# Replacements in a minibinder against a Vibrio mangrovi GIY-YIG domain-containing protein

Target, the GIY-YIG domain-containing protein from Vibrio mangrovi: MEMNKFDFMVNGAEISSPSPAIYCLVSMNPRCIYIGQTNSKLGVLGRFSQHLSETSSNTFKQRIRTLFNYDEYTYDSIHGTYFSLPNRECFTSSASDYREAIEGLVQSELISIAAQKKFIVVSRVSKNRLCEQSEIKTLSQAVVEKFGKFLRCF

Starting design, a 69-residue minibinder: MSLESLVALYDRGEYDRLRQNAYRVYQQAGDDEAWDILVEAWAAVLKGDREGAVSALRRLVEYARRKSQ

Predicted starting complex, target first:
Amino acid sequence: MEMNKFDFMVNGAEISSPSPAIYCLVSMNPRCIYIGQTNSKLGVLGRFSQHLSETSSNTFKQRIRTLFNYDEYTYDSIHGTYFSLPNRECFTSSASDYREAIEGLVQSELISIAAQKKFIVVSRVSKNRLCEQSEIKTLSQAVVEKFGKFLRCF
Amino acid sequence: MSLESLVALYDRGEYDRLRQNAYRVYQQAGDDEAWDILVEAWAAVLKGDREGAVSALRRLVEYARRKSQ
Repeated sequence: MEMNKFDFMVNGAEISSPSPAIYCLVSMNPRCIYIGQTNSKLGVLGRFSQHLSETSSNTFKQRIRTLFNYDEYTYDSIHGTYFSLPNRECFTSSASDYREAIEGLVQSELISIAAQKKFIVVSRVSKNRLCEQSEIKTLSQAVVEKFGKFLRCF
Repeated sequence: MSLESLVALYDRGEYDRLRQNAYRVYQQAGDDEAWDILVEAWAAVLKGDREGAVSALRRLVEYARRKSQ
């Protein structure tokens, strides 16, 4: 009987750094993506850990269970990427409205791109009035470009 | 589930329930073609494209019925 061995590498300390970010988690079975935002003190790595856990903050799993009648769900590989936002108060604020504006635009813009790759967006899609600001649109487009390239790999 | 029931969920704004029930219809066939139609329907729902959503849901229900006998 062979023991399971698991190795991983972290390139760039940013993933665990306390910084505001937009992130994307990908499940291959079912083919779906979750787009979220965070300003966790444990960084994106900490937020991914929450999503993969069995705690109440595991929103990605909750959405999969709700939409796909989870009784038949079998874990597959989970892939993730992120985009660090400028480390300024509007993006680090506990109010989260600037991060949510970018999150919502990214969720909305990725619907068609994900569908072309046969992925379903499972996060809730919403917008707020901050999405009309020039900087918000510019950052959101950069995130969409990065996440679109990421989805192309699958 | 019938197309009329799915459209009623859409018109009531119950989008998560709509998508969940559309997934159950997909499962009656469970093949790649049904998945493609489901993806189209879910994308249309999220974009607020009622005509696209109804068109895709109709095709999904009809396809799944043919495959499930």

The target site combines two stretches of chain. One holds helical R63, T66, L67 and F68, followed by loop residues N69 and Y70. The other holds helical I111, S112 and A115, followed by loop residues K118 through V121 and R124. Loop residue R31 completes a surface that mixes hydrophobic side chains with positive charges. The binder meets it with helices 2 and 3.

All structures and binding effects here are computed, not measured. Each variant is built on the incumbent, the best design so far, and its replacements carry forward only if it outperforms that design.

## W to V at position 35

Binder W35, in helix 3, rests against target R31, F68 and I120 and hydrogen bonds to the K118 backbone. As a result of the replacement, predicted affinity decreases sharply. The variant has no reliable placement on the target. Valine probably cannot span the surface the indole covers, and its side chain donates no hydrogen bond.

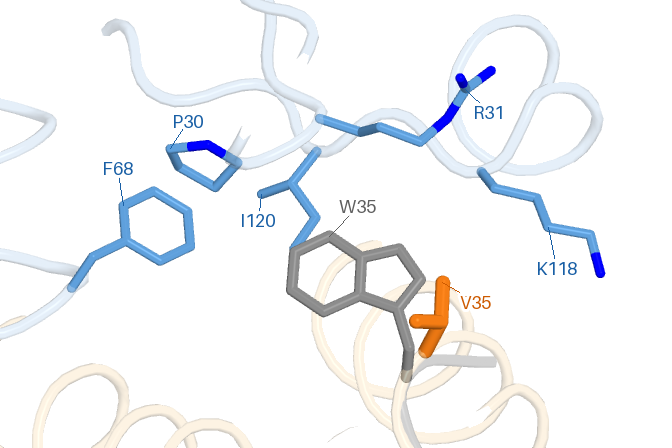
W to V at position 35 on the earlier pose, with the old side chain gray, the new one orange, and target R31, F68, K118 and I120 blue. Here and below, any dashes link polar atoms that lie close in one sampled model; the discussion ignores those that don't recur across predictions.

## R to D at position 24

Binder R24, in helix 2, hydrogen bonds to target N69. Modelled affinity after the replacement stands far below the incumbent's. No dependable complex emerges, so the cause is uncertain, though a much shorter, oppositely charged side chain may suit this spot poorly.

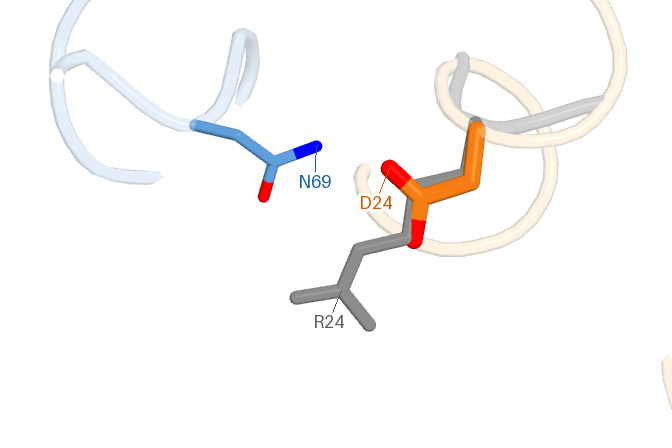
R to D at position 24, overlaid on the earlier pose beside target N69.

## A to E at position 43

Binder A43, in helix 3, just grazes target I111 and A115. The replacement is predicted to make a much looser binder than the incumbent. Its position on the target is unresolved. Alanine may fit because it is small, whereas glutamate would press bulk and charge against nonpolar side chains.

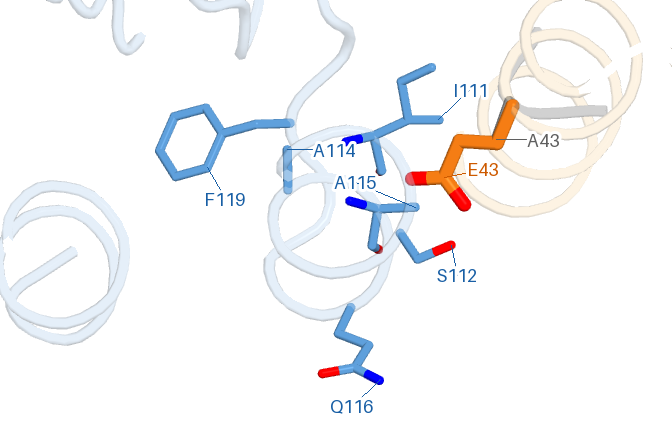
A to E at position 43, overlaid on the earlier pose near target I111, S112 and A115.

## K to R at position 47

Binder K47, in helix 3, lies against target I111 and hydrogen bonds to S112. This variant is expected to leave the binder far less able to bind. No trustworthy arrangement is found. Since the charge is unchanged, the broader guanidinium group may be the difficulty.

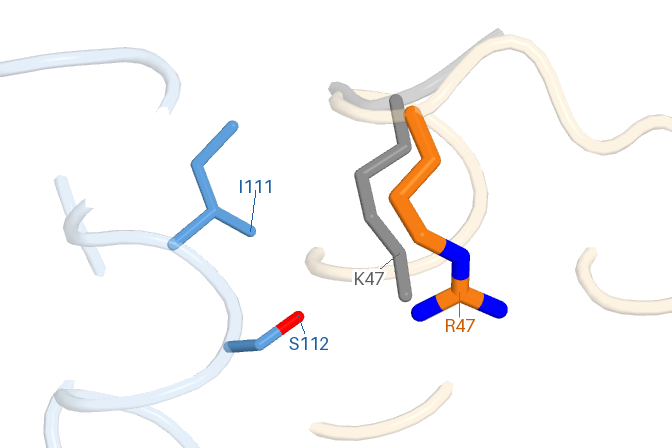
K to R at position 47, overlaid on the earlier pose with target I111 and S112.

## Y to L at position 23 and A to D at position 43

Binder Y23, in helix 2, leans on target F68, while binder A43 brushes I111 and A115. With both replacements, computed affinity drops steeply. The binding geometry is uncertain. Losing the aromatic ring and placing a carboxylate by a nonpolar surface could each hurt, and this variant cannot separate them.

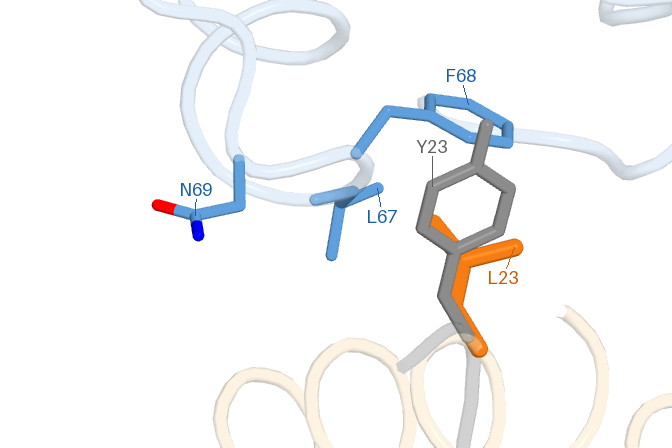
Y to L at position 23, with target L67, F68 and N69.

## Y to H at position 23

Here binder Y23, the partner of target F68, changes alone. Predicted affinity stands well below the incumbent's. The variant cannot be placed with confidence. Histidine is aromatic but smaller and more polar, so it may cover F68 poorly.

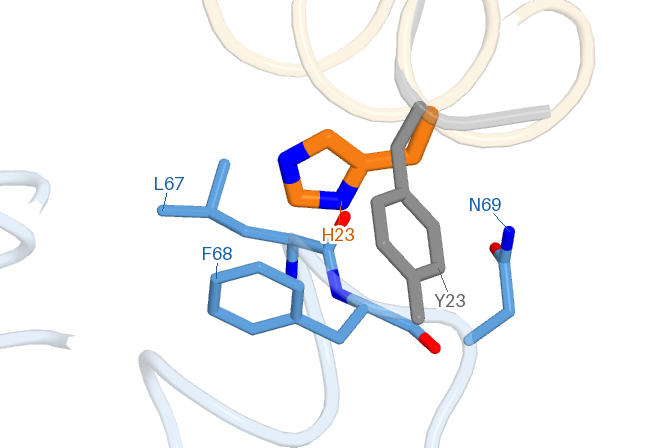
Y to H at position 23, overlaid on the earlier pose with target L67, F68 and N69.

## R to P at position 19

Binder R19, in helix 2, touches target L67, hydrogen bonds to the V121 backbone and sits near the like charge of R63. The replacement yields a much looser binder in the prediction. No credible pose remains. Proline lacks the amide hydrogen a helix uses, so it plausibly distorts helix 2, outweighing any relief from repulsion.

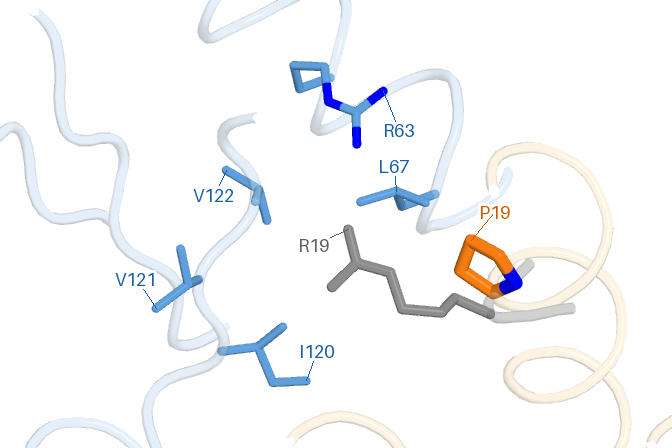
R to P at position 19, overlaid on the earlier pose with target R63, L67, I120 and V121.

## D to F at position 36

Binder D36, in helix 3, lies against target K118 and forms a salt bridge with it. The variant is expected to be much less able to bind. The binder shifts, F36 finds no lasting partner, and binder R24 loses its hydrogen bond to target N69. The charge pair likely helps hold helix 3 in position.

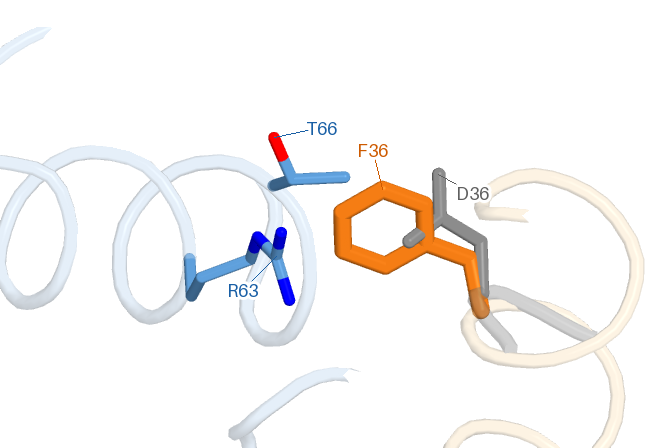
D to F at position 36, with the old binder overlaid on the new pose near target R63 and T66.

## Q to K at position 27

Binder Q27, in helix 2, makes only glancing contact with target N69. As a result of the replacement, predicted affinity increases, and this variant becomes the incumbent. K27 has no persistent target contact, although binder L38 now settles against target I120. The contacts at position 27 do not explain the gain, which may be indirect.

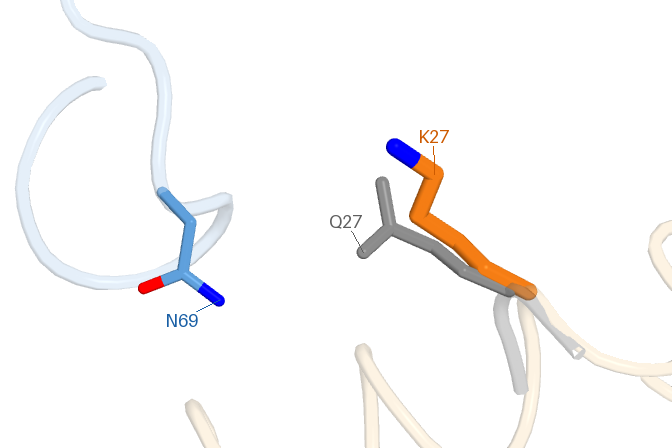
Q to K at position 27, with target N69.

## D to Y at position 36

In the incumbent carrying K27, binder D36 still pairs with target K118. Computed affinity after the replacement stands below the incumbent's. Y36 touches K118 but cannot form the salt bridge. Together with the phenylalanine variant, this suggests that an aromatic ring cannot stand in for the negative charge.

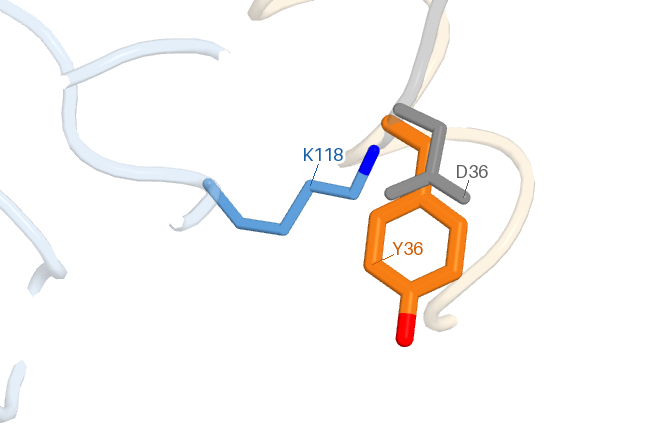
D to Y at position 36, with target K118.

## Y to R at position 15 and R to Y at position 19

Binder Y15, in helix 2, has no stable target partner, while binder R19 contacts target L67 and the V121 backbone, close to R63. The pair is predicted to make a tighter binder, and both replacements join the incumbent.

R15 skims target V125, and Y19 nestles against L67, F68 and I120. Binder W42 gains a hydrogen bond to the target V121 backbone while leaving L67 and F68, and binder L38 eases away from target I120. Exchanging a repelled charge for a ring on a hydrophobic patch is a plausible explanation, but neither replacement is tested alone.

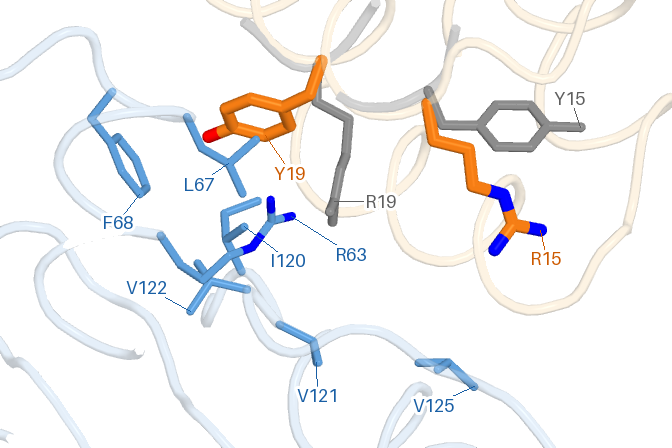
Y to R at position 15 and R to Y at position 19, with target R63, L67, F68, I120, V121 and V125.

## Q to R at position 20

Binder Q20, in helix 2, hydrogen bonds to the backbone of target T66. The variant is expected to leave the binder about as able to bind, so Q20 stays. R20 keeps that bond, lies along target T66, L67 and N69, and hydrogen bonds to N69. The added contacts bring no clear benefit, perhaps because ordering a long, charged side chain offsets them.

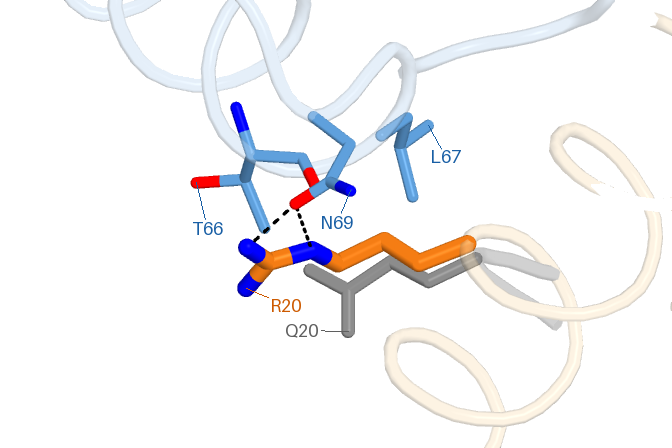
Q to R at position 20, with target T66, L67 and N69.

## Y to F at position 19

Binder Y19 sits against target L67, F68 and I120, and the replacement removes only its hydroxyl. As a result, modelled affinity rises, and F19 enters the incumbent. The ring keeps the same partners, and binder Q20 now also touches target L67. This nonpolar patch probably prefers a ring with no hydroxyl to strip of water.

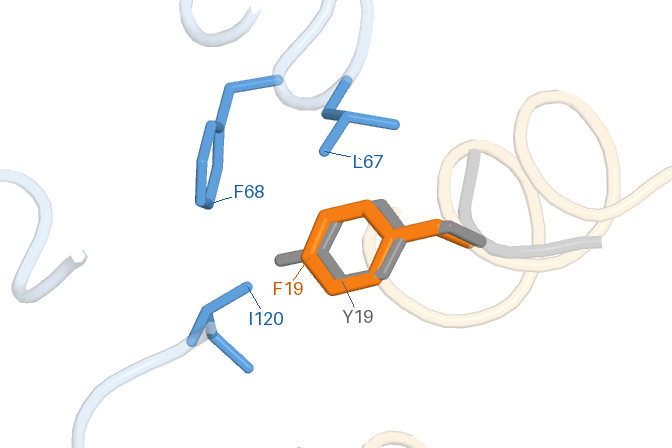
Y to F at position 19, with target L67, F68 and I120.

## L to K at position 38 and L to N at position 46

In binder helix 3, L38 lightly touches target I120, and L46 rests on target I111 and V121. Predicted affinity after these replacements stands below the incumbent's. K38 still grazes I120, N46 retains only I111, and binder W42 loses its hydrogen bond to the V121 backbone. Reduced hydrophobic cover at position 46 is a likely cause, though K38 may contribute.

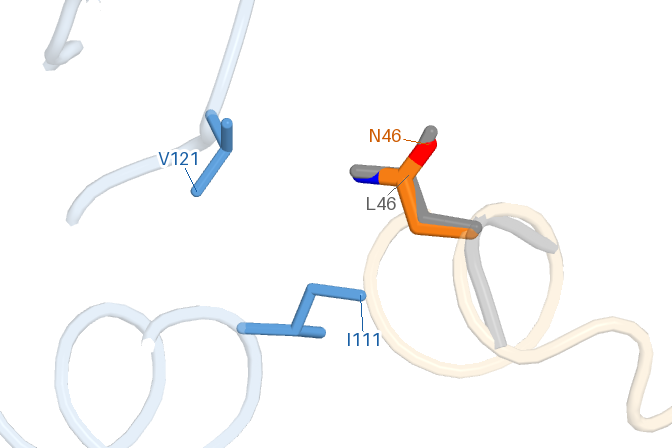
L to N at position 46, with target I111 and V121.

## F to M at position 19 and W to Q at position 35

Binder F19 covers target L67, F68 and I120, while binder W35 engages R31, F68, I120 and the K118 backbone. The replacements make a far looser binder in the prediction.

M19 keeps the partners of F19, but Q35 only brushes target R31 and K118. Binder D36 no longer presses against K118, while binder L46 reaches target V125. Given the earlier valine result, losing the indole is probably the larger cost, although methionine is not tested separately.

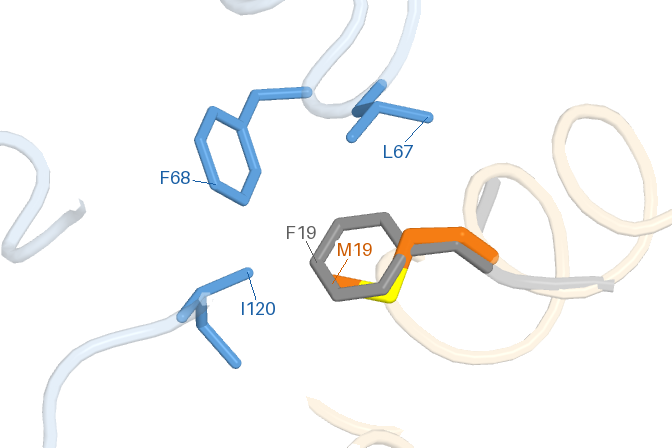
F to M at position 19, with target L67, F68 and I120.

## V to D at position 39

Binder V39, in helix 3, fits against target A115, K118 and I120. This variant is expected to be less able to bind. D39 keeps A115 and I120, loses K118 and hydrogen bonds to the target F119 backbone, while binder L46 picks up target V125. The new bond probably fails to repay the cost of burying a carboxylate among nonpolar groups.

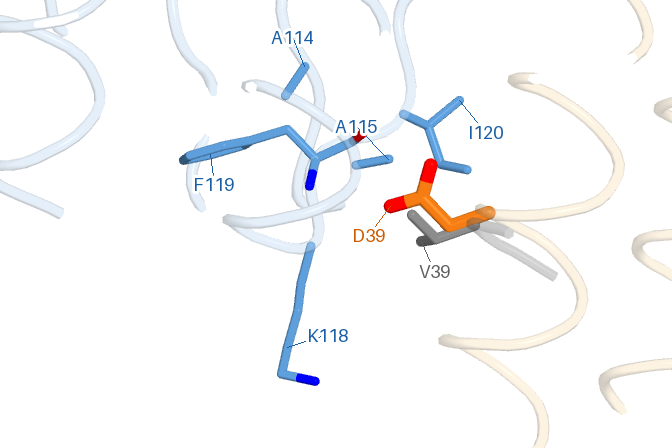
V to D at position 39, with target A115, K118, F119 and I120.

## D to E at position 16 and F to N at position 19

Binder D16, in helix 2, forms salt bridges with target R63 and R124 and touches L67, while binder F19 covers L67, F68 and I120. With these replacements, computed affinity decreases.

E16 preserves the bridges and adds target T66, but N19 holds only L67. Elsewhere, binder Y23 hydrogen bonds to target Y70, and binder L38 and L46 meet target I120 and V125, respectively. The missing ring seems the likelier cause, though the effects are not isolated.

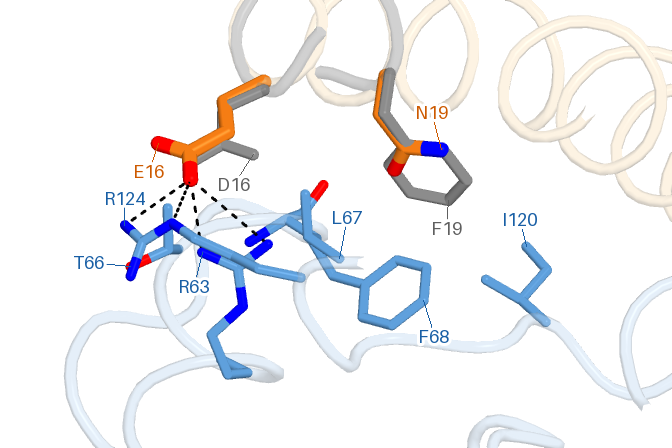
D to E at position 16 and F to N at position 19, with target R63, T66, L67, F68, I120 and R124.

## Q to K at position 20

Binder Q20 hydrogen bonds to the target T66 backbone and touches L67. Predicted affinity after the replacement stands roughly level with the incumbent's, so Q20 remains. K20 lies against T66 and L67 without the hydrogen bond, and binder L46 gains contact with target V125. That bond appears dispensable when another long side chain fills the space.

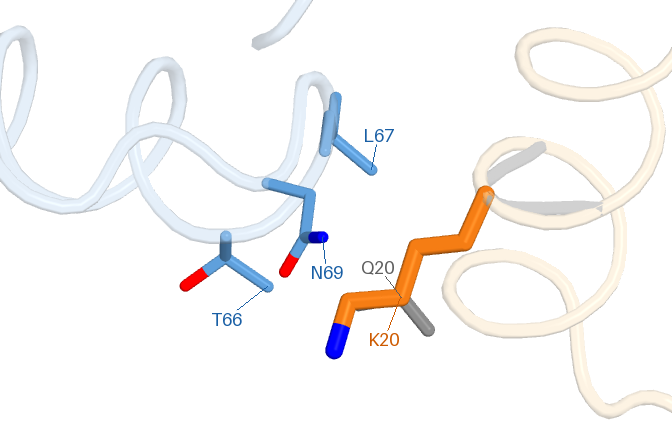
Q to K at position 20, with target T66, L67 and N69.

## The final design and what the target favors

The best design is the variant from Y to F at position 19. Relative to the start, it carries Y to R at position 15, R to F at position 19 and Q to K at position 27. Its predicted binding is far better, and its interface is modelled with confidence.

Final sequence: MSLESLVALYDRGERDRLFQNAYRVYKQAGDDEAWDILVEAWAAVLKGDREGAVSALRRLVEYARRKSQ

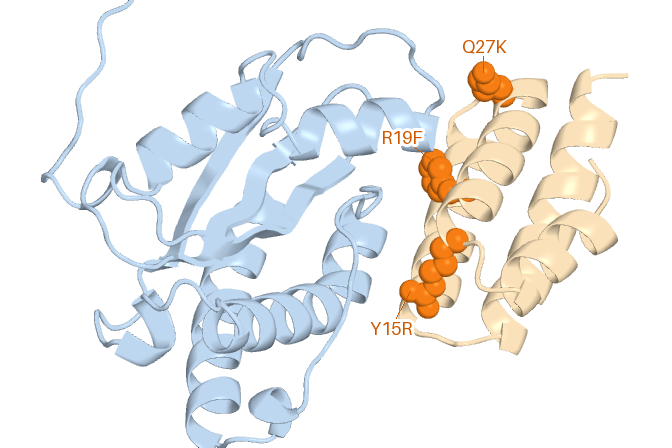
The final complex, with the target pale blue, the binder pale orange and the side chains that differ from the start as orange spheres.

The predictions favor aromatic cover over target L67, F68 and I120, supplied by binder F19, Y23 and W35. Phenylalanine outperforms tyrosine at position 19. Binder W42, never replaced, adds contact with target I120 and the V121 backbone. Along binder helix 3, the favored pattern is nonpolar V39 and L46 with a small A43.

Around this patch, the predictions favor an acid at binder position 36 facing target K118, and lysine over arginine at position 47. An acid at position 16 pairs with target R63 and R124, although no variant removes that charge. Position 20 accepts glutamine, arginine or lysine about equally. K27 helps for unclear reasons, and the separate value of R15 is unknown.

The changes to avoid, as predicted, are shrinking the aromatic side chains, placing proline in helix 2, and introducing acids at binder positions 24, 39 or 43. Negative charge appears to suit this target where it meets a lysine or arginine directly, while the hydrophobic surface favors nonpolar partners even when a polar one offers a new hydrogen bond.